Recognition of a Flavobacteriales phosphatase by a minibinder

The target is a phosphatase from Flavobacteriales, possibly a single domain of the enzyme.

Target sequence: MKVYFPEKLDHFSNIKAILFDWDGVFHSGYKNHLGESLYSEADSMGLNMLRLGYYLKNGDIPYTGIITGEKNPTAHYLAEREHLNGLFYNVKDKKVILNFLKEQHNIEPNQVMFVFDDILDLSLAQQSGIRFMVNRDASKILKELVAHEGWTDFSTHLSGDEHAVRAICEFALDCMTIFKETINCRVEYGEVYQTYFKKRQEIHTQKMTVSDFQLVGG

Starting binder: MMSEEDRAIVRRLFRRARRLVKLGDAAAKAELRRIADEINRRFDALEAKGIQVSPNFGEDDDDPLDAD

Backbone model:
Amino acid sequence: MKVYFPEKLDHFSNIKAILFDWDGVFHSGYKNHLGESLYSEADSMGLNMLRLGYYLKNGDIPYTGIITGEKNPTAHYLAEREHLNGLFYNVKDKKVILNFLKEQHNIEPNQVMFVFDDILDLSLAQQSGIRFMVNRDASKILKELVAHEGWTDFSTHLSGDEHAVRAICEFALDCMTIFKETINCRVEYGEVYQTYFKKRQEIHTQKMTVSDFQLVGG
Amino acid sequence: MMSEEDRAIVRRLFRRARRLVKLGDAAAKAELRRIADEINRRFDALEAKGIQVSPNFGEDDDDPLDAD
Repeated sequence: MKVYFPEKLDHFSNIKAILFDWDGVFHSGYKNHLGESLYSEADSMGLNMLRLGYYLKNGDIPYTGIITGEKNPTAHYLAEREHLNGLFYNVKDKKVILNFLKEQHNIEPNQVMFVFDDILDLSLAQQSGIRFMVNRDASKILKELVAHEGWTDFSTHLSGDEHAVRAICEFALDCMTIFKETINCRVEYGEVYQTYFKKRQEIHTQKMTVSDFQLVGG
Repeated sequence: MMSEEDRAIVRRLFRRARRLVKLGDAAAKAELRRIADEINRRFDALEAKGIQVSPNFGEDDDDPLDAD
């Protein structure tokens, strides 16, 4: 893990929304002819542990969303299976998602954690509160530019197919000093976890796309 | 796993960074960059040994430096 802004290590508890780009983040960016990709269950477990950790820390499940370029059946499957709050696809200017979060969920841009890997993410990353850039061997010049310009707070050495999402989730839990408590809560499977789980399973995944530069249901 | 000594050093650097953010002047910003370089040097050395960086892993106690 590289740290570019050490003051951000104390800001994780202020996050109310967690946004992940899909391609190059949950996997290396390969898709089949159906637009399907693979992801690791280690990454999906890390994501759900981070949501539990925020619930234990703050009393609320953070707004969690996945962003794809084109419609991706695998990202849709994971978002629905894990009861994520949002799935955003065909979003060219990702800043519209920040407007949505502010207007519909009362979440300010500085309360957003964003995990990204590439150029199309930079408009959202520049306005987000906590930012993680996932490594990609083919993007070394871009990674150096992003670091030089201060457009990310952290970056991984791990790529999307090396469990970068899991490592980010564990790092965030550790920075909030809640990692052990989160693991114990899940392992115990007691009343606190069951209350959290019921609340999580009641979340309906809102699928959104852009039409005429506005987010719409789709 | 990070040693207790390594965790203590990194935690002290985090506390220093928090105080410098409150100051916000050019000297504070320059020192924040030096702190980031020091953290990264330590993290790179640990990761090169196969040690996952976990500055707060385990129990957090009230540290006298946190009381400031």

All structures and binding outcomes described here are computed, and none is measured.

1. The model suggests that Glu59Lys leaves affinity for the target about where it was. Position 59 lies in the binder's C-terminal loop, where glutamate makes no steady contact and lysine only grazes the target's Thr177. Neither charge finds a firm partner. The starting design remains the parent, meaning the best design so far, from which each mutant is made and against which it is judged.

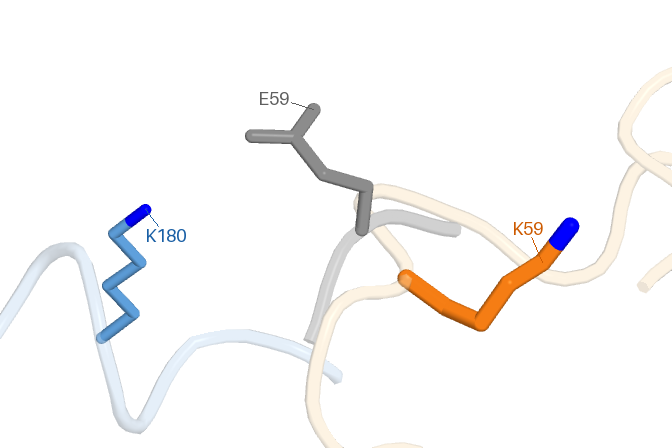
Glu59Lys near target Lys180, with the old side chain in gray, the new one in orange and target residues in blue. The close-ups each come from a single predicted structure, whose polar contacts are dashed; the text follows the consensus of the predictions, so the two can differ.

2. Gln52Asn is probably a neutral change, by prediction. In the parent, this loop glutamine hydrogen-bonds to the target's Glu170. Asparagine offers the same amide on a shorter side chain and makes no lasting contact, which suggests that the bond contributes little by itself. Gln52 stays.

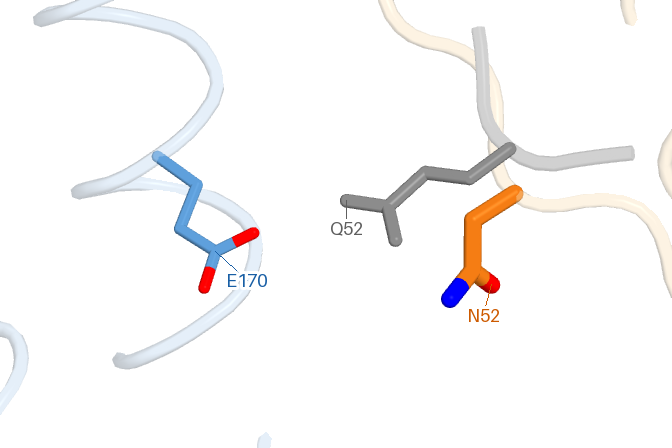
Gln52Asn beside target Glu170.

3. With Leu32Phe, predicted engagement of the target is greatly reduced. Leu32, in the binder's second helix, lightly brushes the target's Pro6 and Glu7, whereas the mutant cannot be placed on the target with confidence. A rigid aromatic ring may be too bulky for this edge of the interface, although no reliable structure shows it. Leucine is retained.

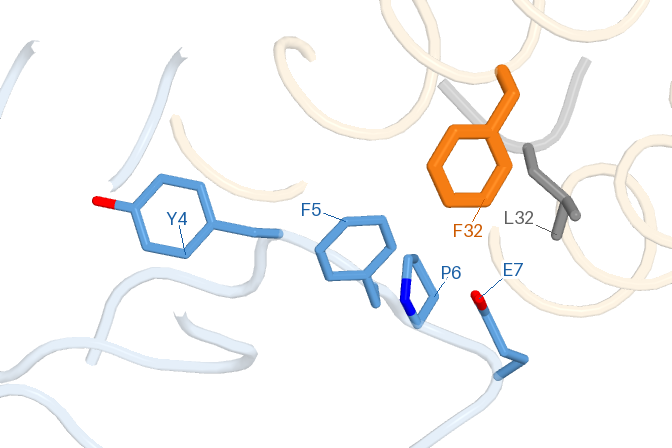
Leu32Phe with target Tyr4, Phe5, Pro6 and Glu7.

4. The model suggests that Phe57Glu lowers affinity. The parent's Phe57, in the loop, rests against the target's Phe179 and hydrogen-bonds through its backbone to Asp174. The mutant has no dependable binding arrangement. A carboxylate would plausibly be unwelcome so close to the acidic Asp174, and the replacement is dropped.

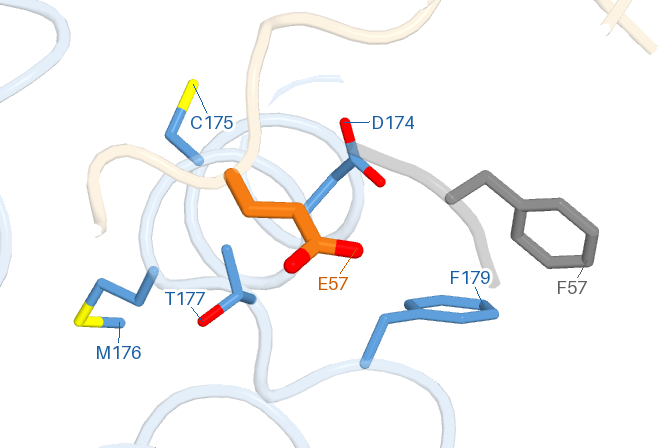
Phe57Glu laid onto the parent's pose, with target Asp174, Cys175, Met176, Thr177 and Phe179.

5. Phe43Ile is predicted to make a worse binder. From the second helix, Phe43 packs against the target's Val3; with isoleucine, the position of the binder becomes uncertain. Both residues are hydrophobic, so the difference may lie in shape: a smaller, β-branched side chain cannot reproduce the reach and flat face of the ring. Phe43 is kept.

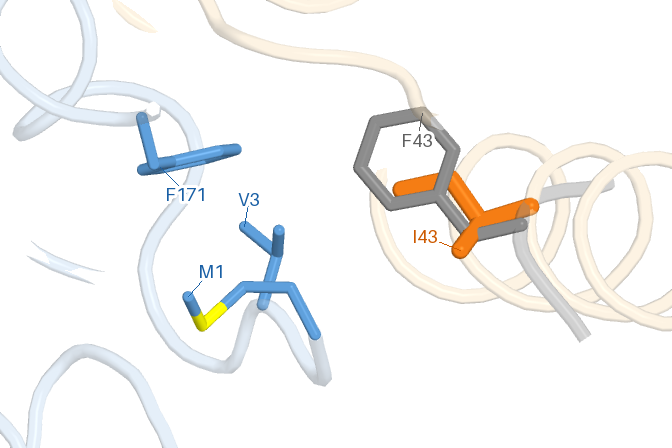
Phe43Ile laid onto the parent's pose, with target Met1, Val3 and Phe171.

6. The computed effect of Pro55Tyr on engagement is negligible. The loop proline only skims the target's Asp174, while tyrosine lies against Met1 and Phe171, nonpolar partners that suit an aromatic ring. The binder also sits differently on the target, so the new packing belongs to an alternative arrangement of similar merit. The parent is unchanged.

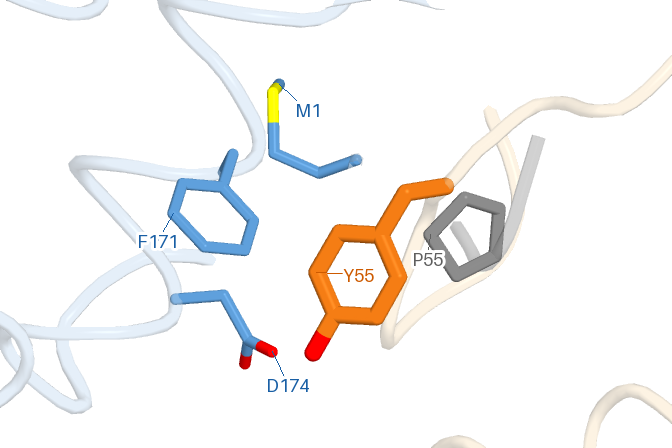
Pro55Tyr with target Met1, Phe171 and Asp174, the parent laid onto the mutant's pose.

7. According to the model, Phe57Gly leaves affinity much higher than before. Glycine gives up the packing on the target's Phe179 but keeps the backbone hydrogen bond to Asp174. Its neighbours in the binder gain contacts: Ser54 now packs against Asp174 and hydrogen-bonds to it, and Pro55 meets the target's Phe171. Glycine allows backbone angles that other residues disfavor, and this freedom may let the loop settle more closely. The mutant becomes the parent.

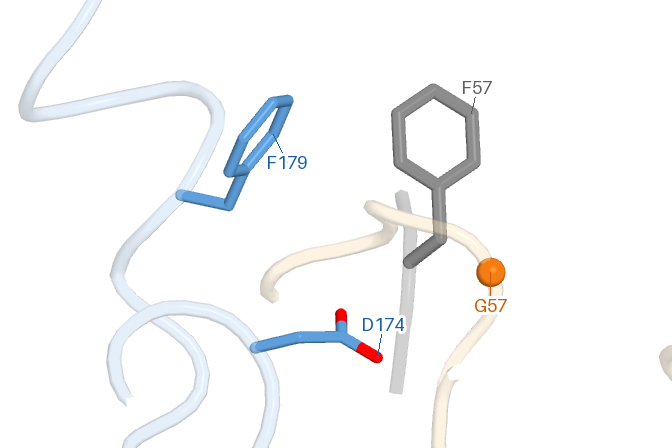
Phe57Gly with target Asp174 and Phe179.

8. Gly57His is expected to be a far worse binder. The parent's loop glycine contacts the target's Asp174 through its backbone, but with histidine no convincing placement of the binder emerges. Restoring a side chain presumably hinders the loop conformation that glycine permits. Gly57 stays.

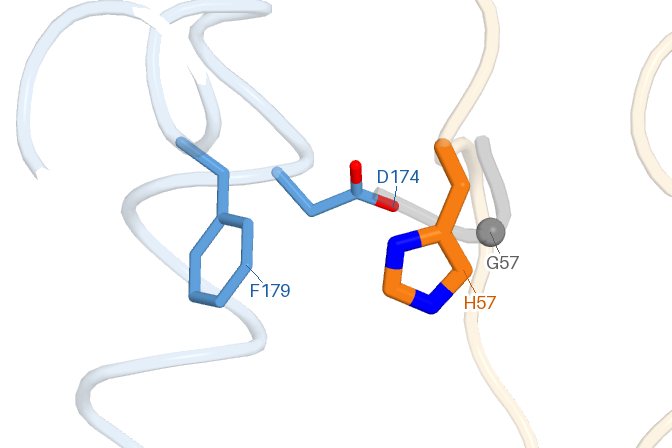
Gly57His with target Asp174 and Phe179.

9. Asn56Lys sharply reduces modelled engagement. In the parent's loop, Asn56 hydrogen-bonds to the backbone of the target's Asp174 and also binds that residue through its own backbone. Lysine keeps only the latter bond, but forms a salt bridge to the target's Asp10, hydrogen-bonds to the backbone of Cys175, and packs along Asp174, Cys175 and Thr177. Elsewhere, binder Gly58 loses its backbone bond to Asp174, Asp60 leaves the target's Ile178, and Leu32 comes off Pro6. The long side chain seems to win its contacts at the expense of the surrounding fit. Asparagine is retained.

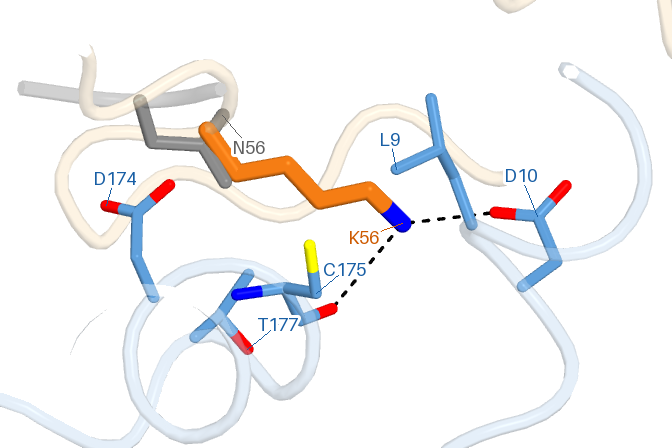
Asn56Lys with target Leu9, Asp10, Asp174, Cys175 and Thr177.

10. The model puts affinity much lower after Glu47Lys. Glu47, in the second helix, hydrogen-bonds to the backbone of the target's Met1 and to His157, against which it also packs. Lysine preserves only the packing, and binder Gln52 loses its bond to the target's Glu170. An ammonium group cannot accept hydrogen bonds as a carboxylate does, and may also be disfavored near the target's N-terminus. The parent stands.

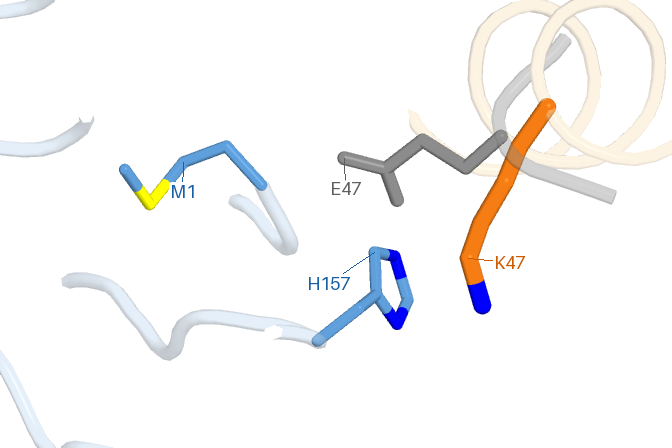
Glu47Lys with target Met1 and His157.

11. Gly58Arg is predicted to bind far less well. The loop glycine makes a backbone hydrogen bond to the target's Asp174, whereas arginine merely grazes Thr177. Binder Ser54 also stops packing on Asp174, Asn56 loses its bond to that residue's backbone, and Leu32 parts from the target's Pro6. The loop appears to need a small, flexible residue here to hold its shape, and Gly58 is kept.

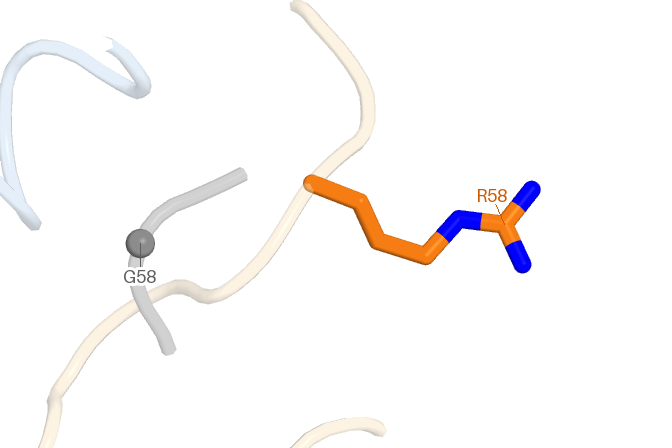
Gly58Arg, with the parent laid onto the mutant's pose and no target residue near enough to be drawn.

12. With Glu47Arg, predicted engagement falls below that of the parent. Like glutamate, arginine packs on the target's His157 and hydrogen-bonds to it from the second helix, but the bond to the Met1 backbone is gone. So are the salt bridge from binder Asp44 to target Lys2 and the bond from binder Gln52 to target Glu170. Both basic replacements forfeit the Met1 contact, which points to a need for an acceptor here. Glu47 remains.

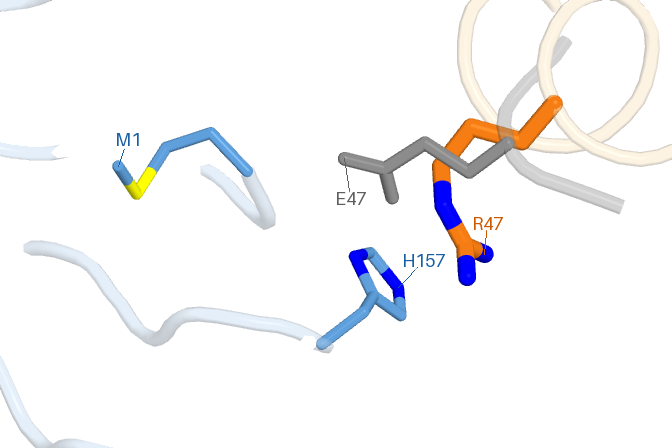
Glu47Arg with target Met1 and His157.

13. The model suggests that Glu59Arg raises affinity greatly. In the present loop, both glutamate and arginine make only glancing contact with the target's Asp174. Binder Leu32 and Glu47 stop packing on the target's Pro6 and His157, respectively, and Gly57 loses its backbone bond to Asp174. These contacts do not explain the gain. A positive charge may be welcome near Asp174, but lysine at this position made no difference in the earlier loop containing Phe57, so any benefit may depend on arginine itself or on the altered loop. This mutant becomes the parent.

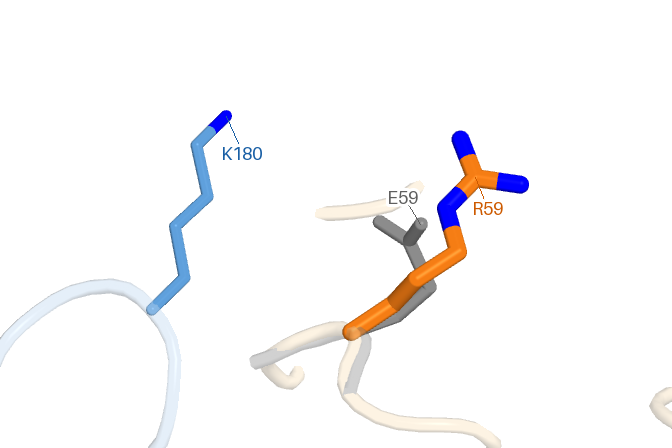
Glu59Arg near target Lys180.

14. Val21His is predicted to be a better binder. Position 21, in the first helix, packs against the target's Glu7 both before and after the replacement. A polar imidazole may be a more suitable neighbour for a carboxylate than valine is, though no new hydrogen bond or salt bridge appears. His21 is carried forward into the new parent.

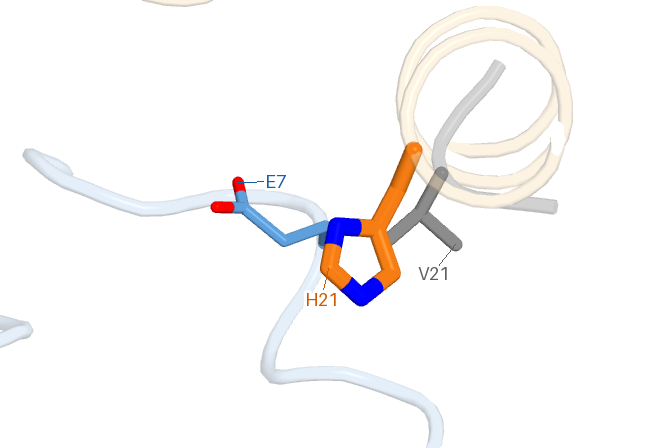
Val21His beside target Glu7.

15. Gly57Tyr reduces computed engagement. The parent's glycine now has only slight contact with the target's Asp174. Tyrosine restores a backbone hydrogen bond to that residue, while binder Gln52 loses its bond to the target's Glu170. The recovered bond evidently does not compensate, perhaps because a side chain again restricts the loop. Glycine is retained.

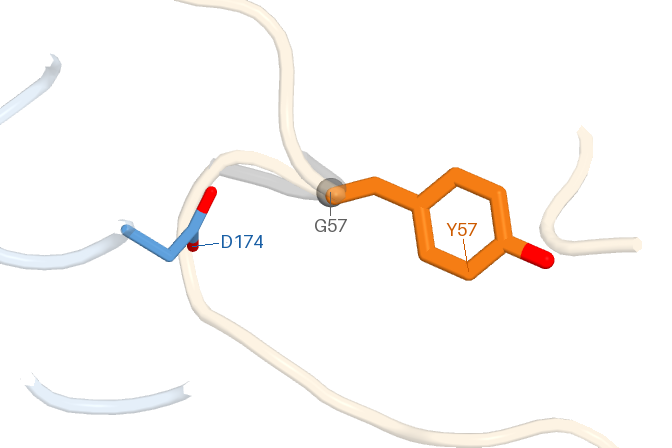
Gly57Tyr beside target Asp174.

The best design overall carries Val21His, Phe57Gly and Glu59Arg. It is predicted to bind far better than the starting design, and its interface is modelled with confidence.

Final binder: MMSEEDRAIVRRLFRRARRLHKLGDAAAKAELRRIADEINRRFDALEAKGIQVSPNGGRDDDDPLDAD

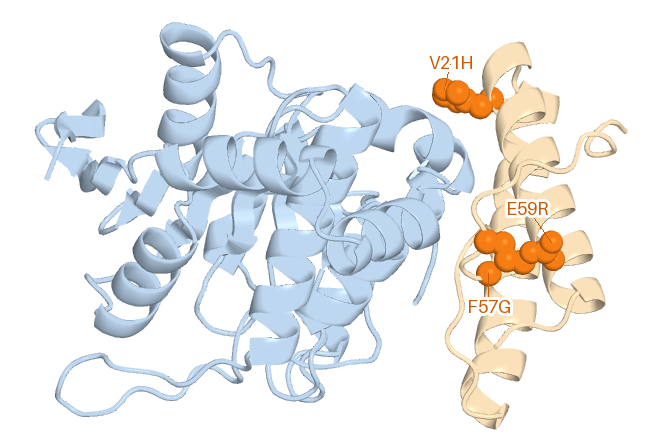
The final complex, with the target in pale blue, the binder in pale orange and the side chains that differ from the start as orange spheres.

The predictions favor a binder whose helices present nonpolar side chains to the target's N-terminal segment. Binder Phe14, Ala17, Ala36, Ile39 and Phe43 together cover the target's Val3, Pro6 and Leu9. Polar contacts surround this patch, from binder Arg18 to target Asp10, Asn40 to the Val3 backbone, and Asp44 to Lys2. Of these binder positions only 43 is varied, and there the aromatic ring is preferred to isoleucine. Histidine is favored over valine at 21, facing the target's Glu7, and an acidic side chain at 47, facing the Met1 backbone and His157.

In the binder's loop, the predictions favor small residues gathered around the target's Asp174, which receives hydrogen bonds from Ser54, Asn56 and the Gly58 backbone. Binder Pro55 packs against the target's Leu9, Phe171 and Cys175, and Asp60 hydrogen-bonds to the target backbone from Ile178 to Glu181. Glycine is the best residue tried at both 57 and 58, and arginine is favored at 59 despite its lack of a firm partner. The replacements to avoid, on these predictions, are phenylalanine at 32, a basic residue at 47, lysine at 56, and large side chains at 57 or 58, even where they offer a new contact of their own.